User: The target is ORF079: MPEDFKEFSVKVWRTNSNMTQQDVADKLGVTKQSVIRWEKDSTELKGLQLYALAKLFNTEVDYIKAKKI
The starting nanobody is: DVQLVESGGGLVQPGGSLRLSCAASESISSISPMAWYRQGPGEQRELVAVIYKGNLTSYADSVKGRFTISRDNAKNMVYLLMSNLRPEDTAVYYCNRGRNAPWGQGTQVTVSS

Here is the predicted structure of the unmutated complex.
Amino acid sequence: MPEDFKEFSVKVWRTNSNMTQQDVADKLGVTKQSVIRWEKDSTELKGLQLYALAKLFNTEVDYIKAKKI
Amino acid sequence: DVQLVESGGGLVQPGGSLRLSCAASESISSISPMAWYRQGPGEQRELVAVIYKGNLTSYADSVKGRFTISRDNAKNMVYLLMSNLRPEDTAVYYCNRGRNAPWGQGTQVTVSS
């Protein structure tokens, strides 16, 4: 992770992309509740869903708040 | 590595505006982040503005509301539009992608009456 650069929540990335929570859920094939949960608690976001979000938002996993290993 | 060249600096009066340019040697659409830094006389280099993929941005508190970072992927350019300039904005401004990328020569901005 580069020093001085930020991670942004799913909510920030989603709103920056002009998407609703339902739009994100539809694109990823998950429930809206999953998107709401990730926006409330970034530790719930990990694994393949994190990489799908990075692709959806045209960014890298490094800049999304999530549980990273 | 992408080569980045800064330009557009100059002497400007307080309250004035200036647009800095950062020319990239290759496509910047796949590069994130791209950032502007500055270093004033006798000071440490500080982060000023960052633009991420998806055009999400962040700013140092000292420049919020006055500076705007943007990019033009077609021209491989990153810009810093500076408005309402103050003497404390006087510095050499650098464009960089981070990750220990080498620093360019920068472009001098001097805000003075």
Where do they meet?

Advisor: All structures and binding effects here are guesses from a prediction model, not measurements. Numbering runs sequentially along each chain, not by an antibody scheme. The target offers a loop from Asp4 to Phe8, a helical face with Val12, Trp13 and Asn16, and a stretch from Phe57 to Tyr63. The binder meets these with all three CDRs and some framework.

User: Do Pro33Met, Lys53Asn and Leu56Phe together make a stronger or weaker binder?

Advisor: A far weaker one, by prediction. Pro33 in CDR1 rests on target Phe5 and Tyr63. In CDR2, Lys53 forms a salt bridge with target Glu60, while Leu56 lies against the target's Phe8, Val12, Trp13 and Asn16. The variant has no reliable pose, and no single edit can be blamed.

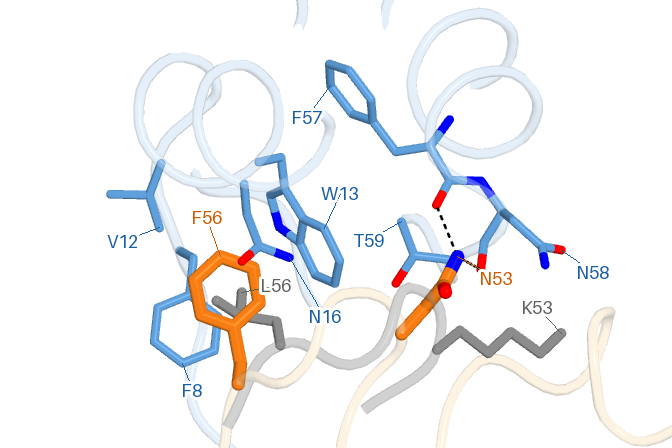
Leu56Phe and Lys53Asn near target Phe8, Trp13 and Thr59, with old side chains gray, new ones orange and target residues blue. Only one of the repeated predictions is pictured each time, with dashes for its possible hydrogen bonds; the text goes by what most predictions agree on, which may be fewer bonds.

User: Tell me whether Ser30Thr gains or loses affinity.

Advisor: Neither; predicted affinity is about the same. Neither side chain at this CDR1 position makes a lasting target contact. Binder Leu47 loses touch with target Phe5, at no evident cost. The starting design stays.

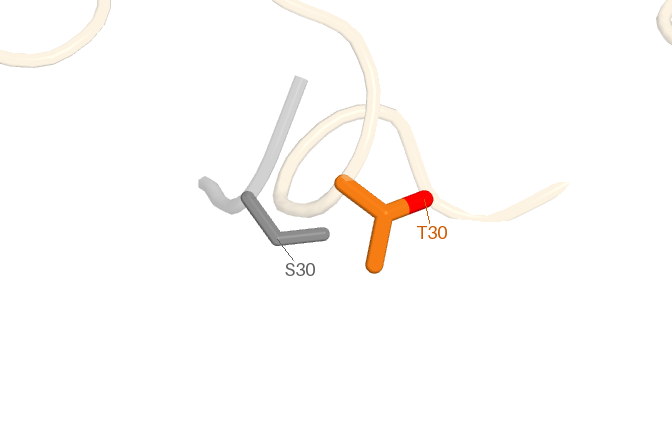
Ser30Thr, with no target residue close enough to draw.

User: Describe how a design with Ser30Gly, Ser32Leu and Leu56Lys binds.

Advisor: Far more weakly, the model predicts, with no dependable pose. Ser32 in CDR1 originally makes a backbone hydrogen bond to target Tyr63. Lys56 would put a charge against a largely hydrophobic patch, a plausible but unisolated cause.

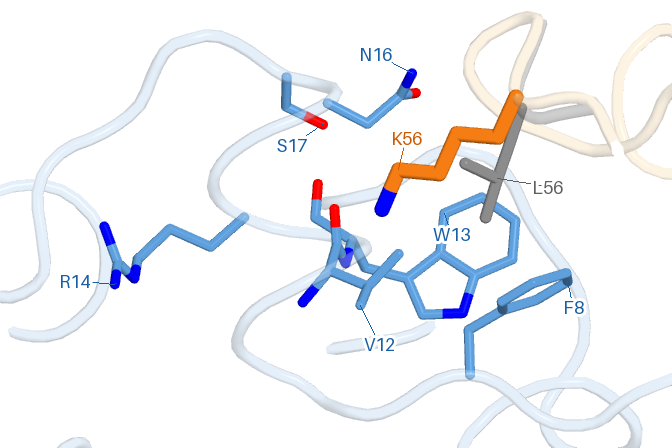
Leu56Lys laid onto the earlier pose, near target Phe8, Val12 and Trp13.

User: Imagine Ser32Tyr, Ser58Asp and Asn100Ser together. How would affinity compare?

Advisor: Predicted affinity is higher, making this the best design so far. In CDR2, Ser58 merely rests against target Lys6, whereas Asp58 forms a salt bridge with it and also contacts target Phe8. Tyr32 only grazes target Tyr63, and position 100 in CDR3 has no stable contact either way.

Elsewhere, framework Tyr37 gains a hydrogen bond to target Asp4, and Lys53 a backbone one to target Thr59. Binder Leu47 and Arg99 let go of target Phe5 and Asp62, respectively. The new charge pair may help, but this design cannot apportion credit.

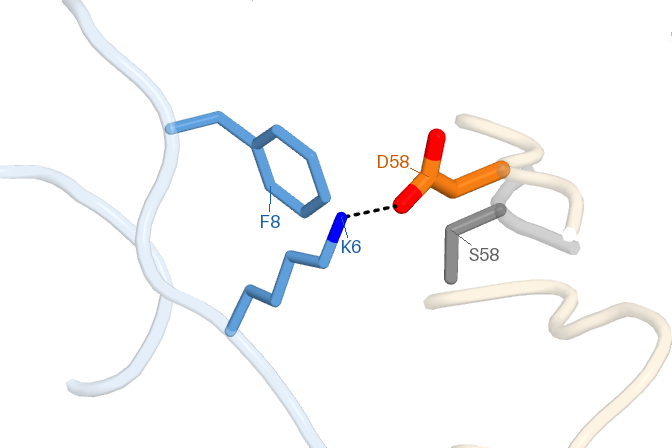
Ser58Asp beside target Lys6 and Phe8.

User: How does adding Gly98Asn alter recognition?

Advisor: Predicted recognition improves greatly. Gly98 in CDR3 only brushes target Phe5, while Asn98 packs against it, probably filling space that glycine leaves empty. This becomes the best design so far, keeping the previous three edits.

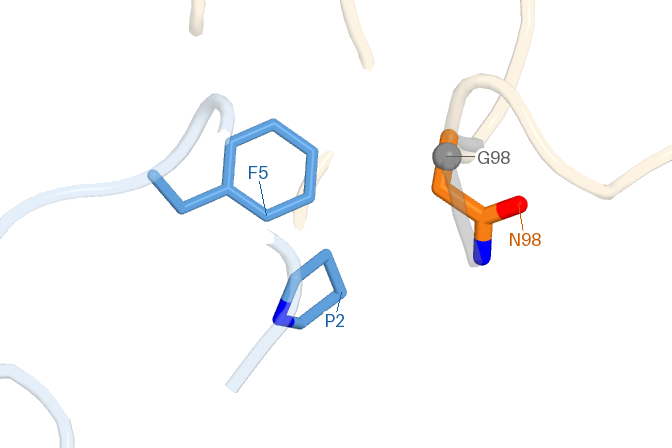
Gly98Asn near target Pro2 and Phe5.

User: Is the combination Val50Trp, Leu56Arg and Arg99His a gain in affinity?

Advisor: No, predicted affinity falls sharply, and no convincing pose emerges. Val50 in CDR2 sits against target Phe5, where tryptophan may be too large. Arg56 brings charge to the hydrophobic patch, and histidine is a poor substitute for Arg99, which now pairs with target Asp4. Any of these could contribute.

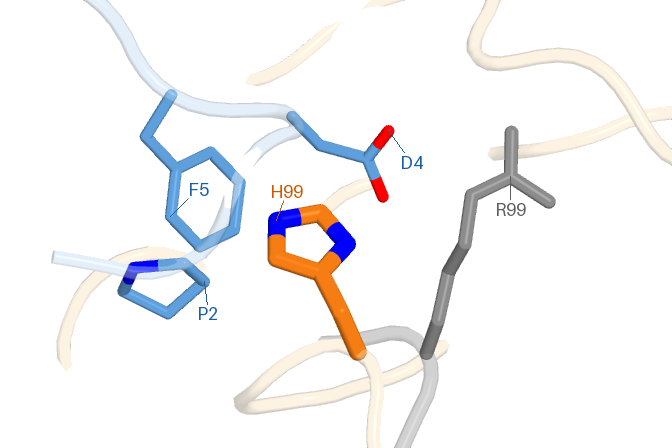
Arg99His laid onto the earlier pose, near target Pro2, Asp4 and Phe5.

User: Is Arg99Glu alone stronger or weaker than the best design so far?

Advisor: Much weaker, as modelled. The salt bridge to target Asp4 gives way to a backbone hydrogen bond, and Glu99 lies near the like-charged target Glu3. This acidic stretch appears to want a positive partner.

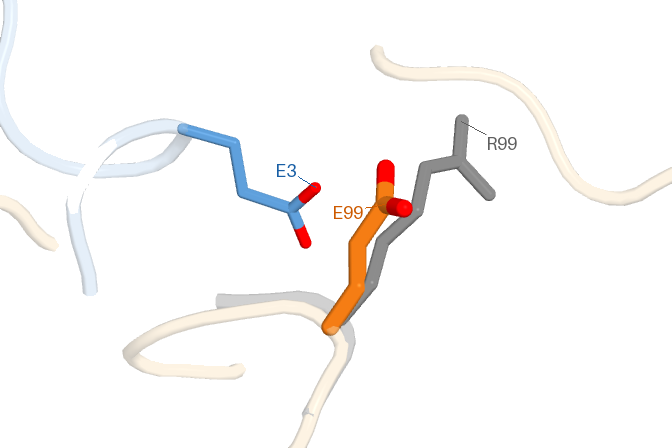
Arg99Glu near target Glu3, with the old binder laid onto the new pose.

User: Does Asp58Phe gain or lose affinity?

Advisor: It is predicted to lose a great deal, leaving no trustworthy pose. Phenylalanine cannot form the salt bridge with target Lys6, and its ring may crowd target Phe8.

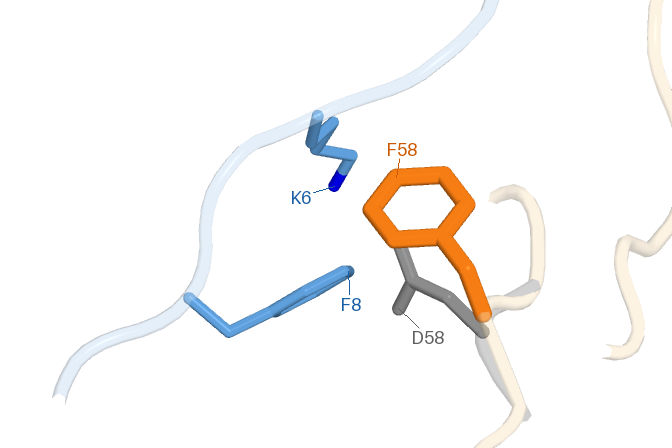
Asp58Phe laid onto the earlier pose, beside target Lys6 and Phe8.

User: Describe binding with Pro33Lys, Gly54Asn and Arg99Lys.

Advisor: It is expected to be far weaker, and the pose is uncertain. Lys99 keeps its charge, but Lys33 would bring one to target Phe5 and Tyr63. Asn54 replaces a CDR2 glycine whose backbone hydrogen-bonds to target Asn16 and Asn58. Their effects cannot be separated.

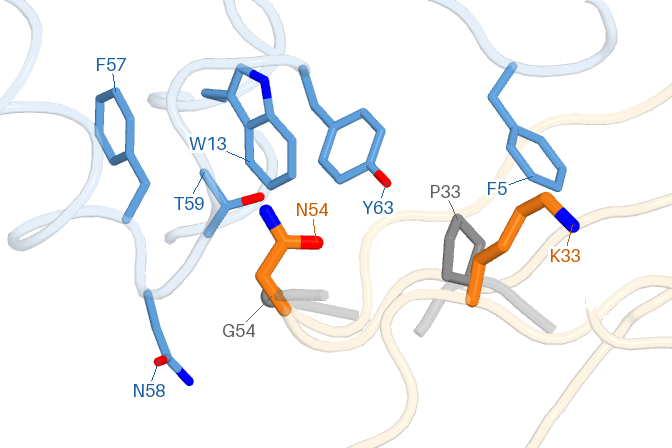
Gly54Asn and Pro33Lys laid onto the earlier pose, near target Phe5, Asn58 and Tyr63.

User: Imagine a design differing only by Arg97Ile. How would its affinity compare?

Advisor: It is predicted to be lower. Arg97 in CDR3 just reaches target Phe5, and Ile97 makes no persistent contact. So small a change in contacts hardly explains the drop.

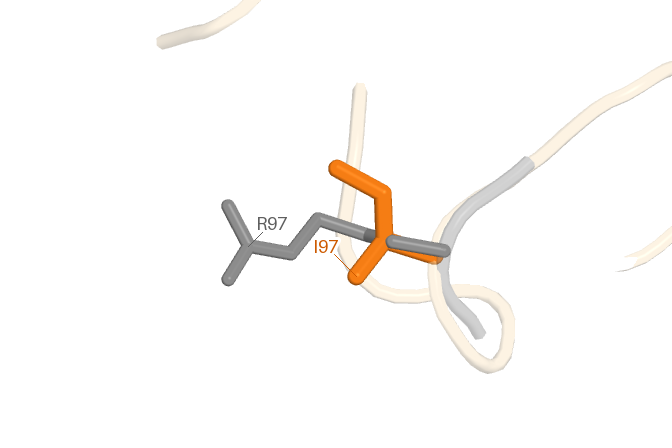
Arg97Ile, with no target residue near enough to show.

User: How do Tyr52Arg, Gly54Tyr and Leu56Glu alter recognition?

Advisor: It worsens greatly in the prediction, with no credible pose. Tyr52 in CDR2 nestles among target Phe5, Phe8 and Tyr63 and hydrogen-bonds to the backbone of target Lys6. Together the edits replace two packing residues with charges and put a ring where glycine approaches the target, so several causes are possible.

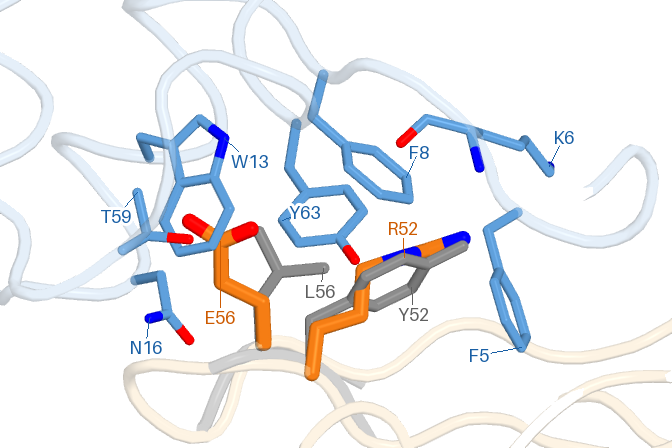
Tyr52Arg and Leu56Glu laid onto the earlier pose, near target Phe5, Phe8, Trp13 and Tyr63.

User: Is Asp58Ser a gain-of-affinity edit?

Advisor: No, it reduces predicted affinity. Serine keeps the contact with target Phe8 but loses the salt bridge to target Lys6. This reversal isolates position 58 and suggests that the charge pair contributed to the earlier three-edit gain.

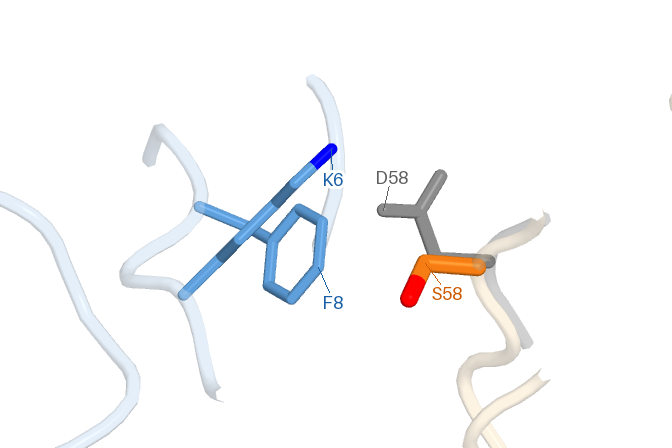
Asp58Ser next to target Lys6 and Phe8.

User: Which describes Gly54Leu, a stronger binder or a weaker one?

Advisor: A far weaker one, according to the model. Leucine keeps the hydrogen bond to target Asn16 and adds packing on target Phe57, but the backbone bond to target Asn58 disappears. Neighbouring Lys53 also loses its backbone bond to target Thr59. New packing elsewhere does not compensate, suggesting that glycine lets this loop sit close enough to pair backbones.

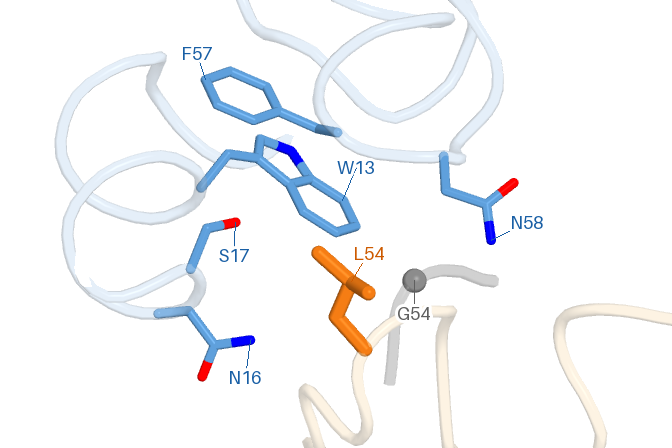
Gly54Leu near target Asn16, Phe57 and Asn58.

User: Tell me whether Tyr52Arg on its own gains or loses affinity.

Advisor: It loses heavily in the prediction, and the binder finds no clear pose. A flexible, charged side chain probably cannot replace a ring seated among three target aromatics.

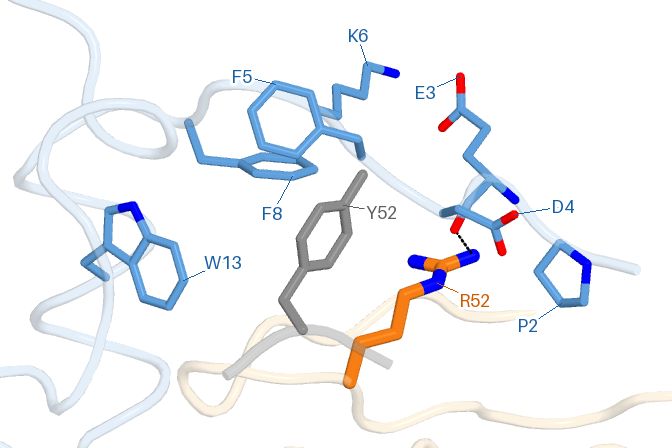
Tyr52Arg near target Phe5, Lys6 and Phe8.

User: Describe how the Tyr52His design binds.

Advisor: Much more weakly than the best design so far, by prediction, again without a reliable pose. Histidine is aromatic but smaller and more polar, so it may neither fill the space nor reach the backbone of target Lys6.

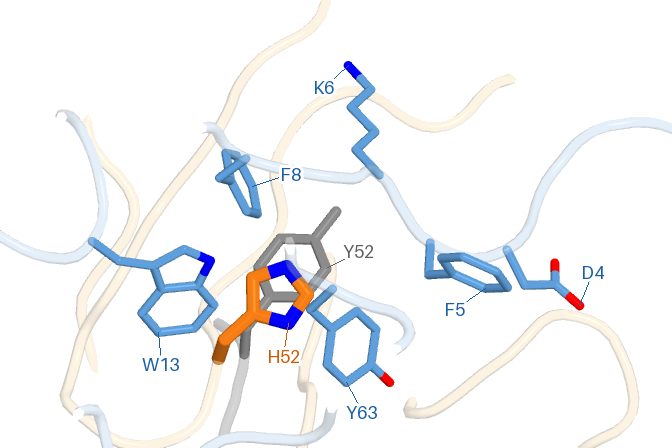
Tyr52His near target Phe5, Lys6, Phe8 and Tyr63.

User: Imagine Lys53Thr, Asn55Phe and Leu56Ile together. What happens to affinity?

Advisor: Computed affinity is far lower, and the pose shifts. Thr53 touches target Asn16 instead of target Thr59 and Glu60, giving up the salt bridge. Asn55 in CDR2 skims target Asn16, while Phe55 finds no regular partner. Ile56 keeps only target Phe8 from leucine's patch, and Gly54 loses its bond to target Asn58. The loop seems unseated, though no one edit is singled out.

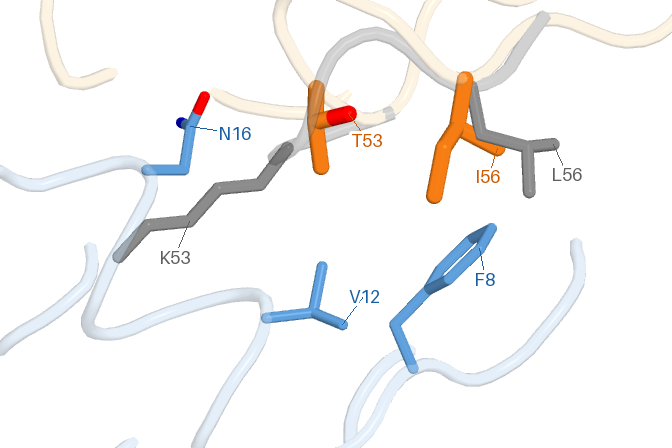
Lys53Thr and Leu56Ile near target Phe8, Val12 and Asn16, with the old binder laid onto the new pose.

User: How do Tyr32Arg, Leu56Ile and Arg99Gln alter recognition?

Advisor: Predicted recognition is much worse, with no well-defined pose. Tyr32 has little contact to lose, but neutral Gln99 cannot form a salt bridge with target Asp4, and isoleucine's earlier branching may fit the hydrophobic patch poorly. Their shares are unknown.

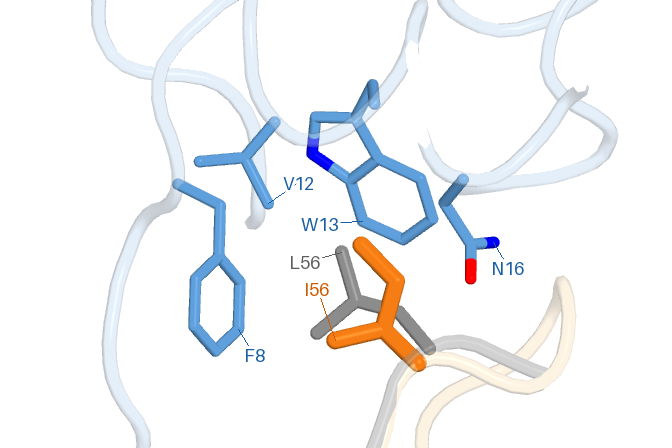
Leu56Ile near target Phe8, Val12, Trp13 and Asn16.

User: Is Lys53Arg a gain-of-affinity edit?

Advisor: No, predicted affinity drops steeply. Arginine keeps the salt bridge to target Glu60 and gains packing on target Asn58. However, its backbone bond to target Thr59 is lost, as is Gly54's to target Asn58. The larger end group may displace the loop, so charge alone seems insufficient.

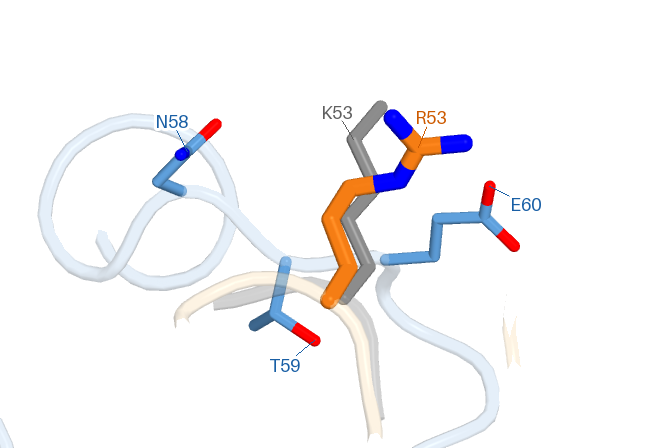
Lys53Arg beside target Asn58, Thr59 and Glu60.

User: Does Pro33Phe make a stronger or weaker binder?

Advisor: A far weaker one is predicted, with no secure pose. Compact proline fits against target Phe5 and Tyr63. Phenylalanine may be too bulky there, or the loop may need proline's rigidity.

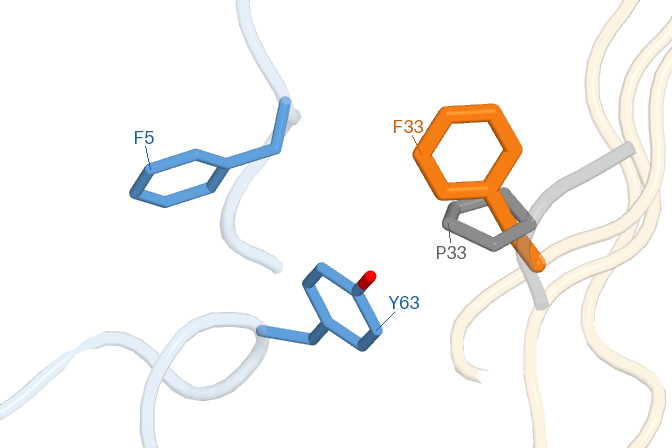
Pro33Phe near target Phe5 and Tyr63.

User: Which design is best overall?

Advisor: The one carrying Ser32Tyr, Ser58Asp, Gly98Asn and Asn100Ser. It is predicted to bind far better than the start, with a confidently modelled interface.

Its sequence is: DVQLVESGGGLVQPGGSLRLSCAASESISSIYPMAWYRQGPGEQRELVAVIYKGNLTDYADSVKGRFTISRDNAKNMVYLLMSNLRPEDTAVYYCNRNRSAPWGQGTQVTVSS

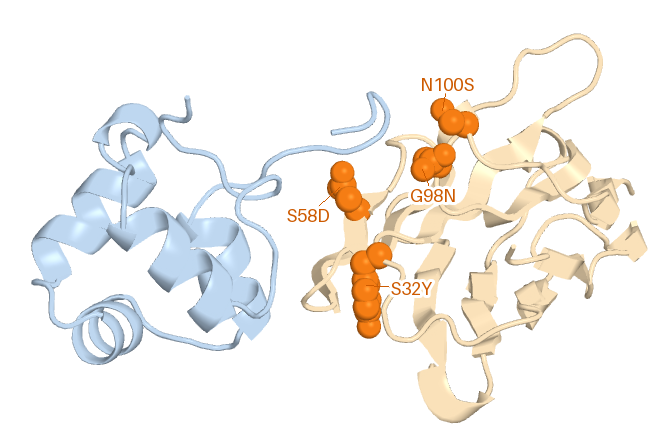
The final complex, with the target pale blue, the binder pale orange and side chains that differ from the start as orange spheres.

User: What does this target want from a binder?

Advisor: The predictions favor snug packing around target Phe5, from the binder's compact Pro33 and Val50, aromatic Tyr52, and Asn98 rather than glycine. Binder Leu56 covers target Phe8, Val12 and Trp13, suggesting a hydrophobic need, although it is never edited alone.

They also favor three charge pairs: binder Asp58 with target Lys6, binder Arg99 with target Asp4, and binder Lys53 with target Glu60. Keeping Lys53 and Gly54 preserves the backbone bonds to the target, and Arg97 is preferred to isoleucine for unclear reasons.

On the binder, the predictions argue against bulky side chains at 33, 54 and 58, an acid at 99, and even the seemingly mild swaps Tyr52His and Lys53Arg.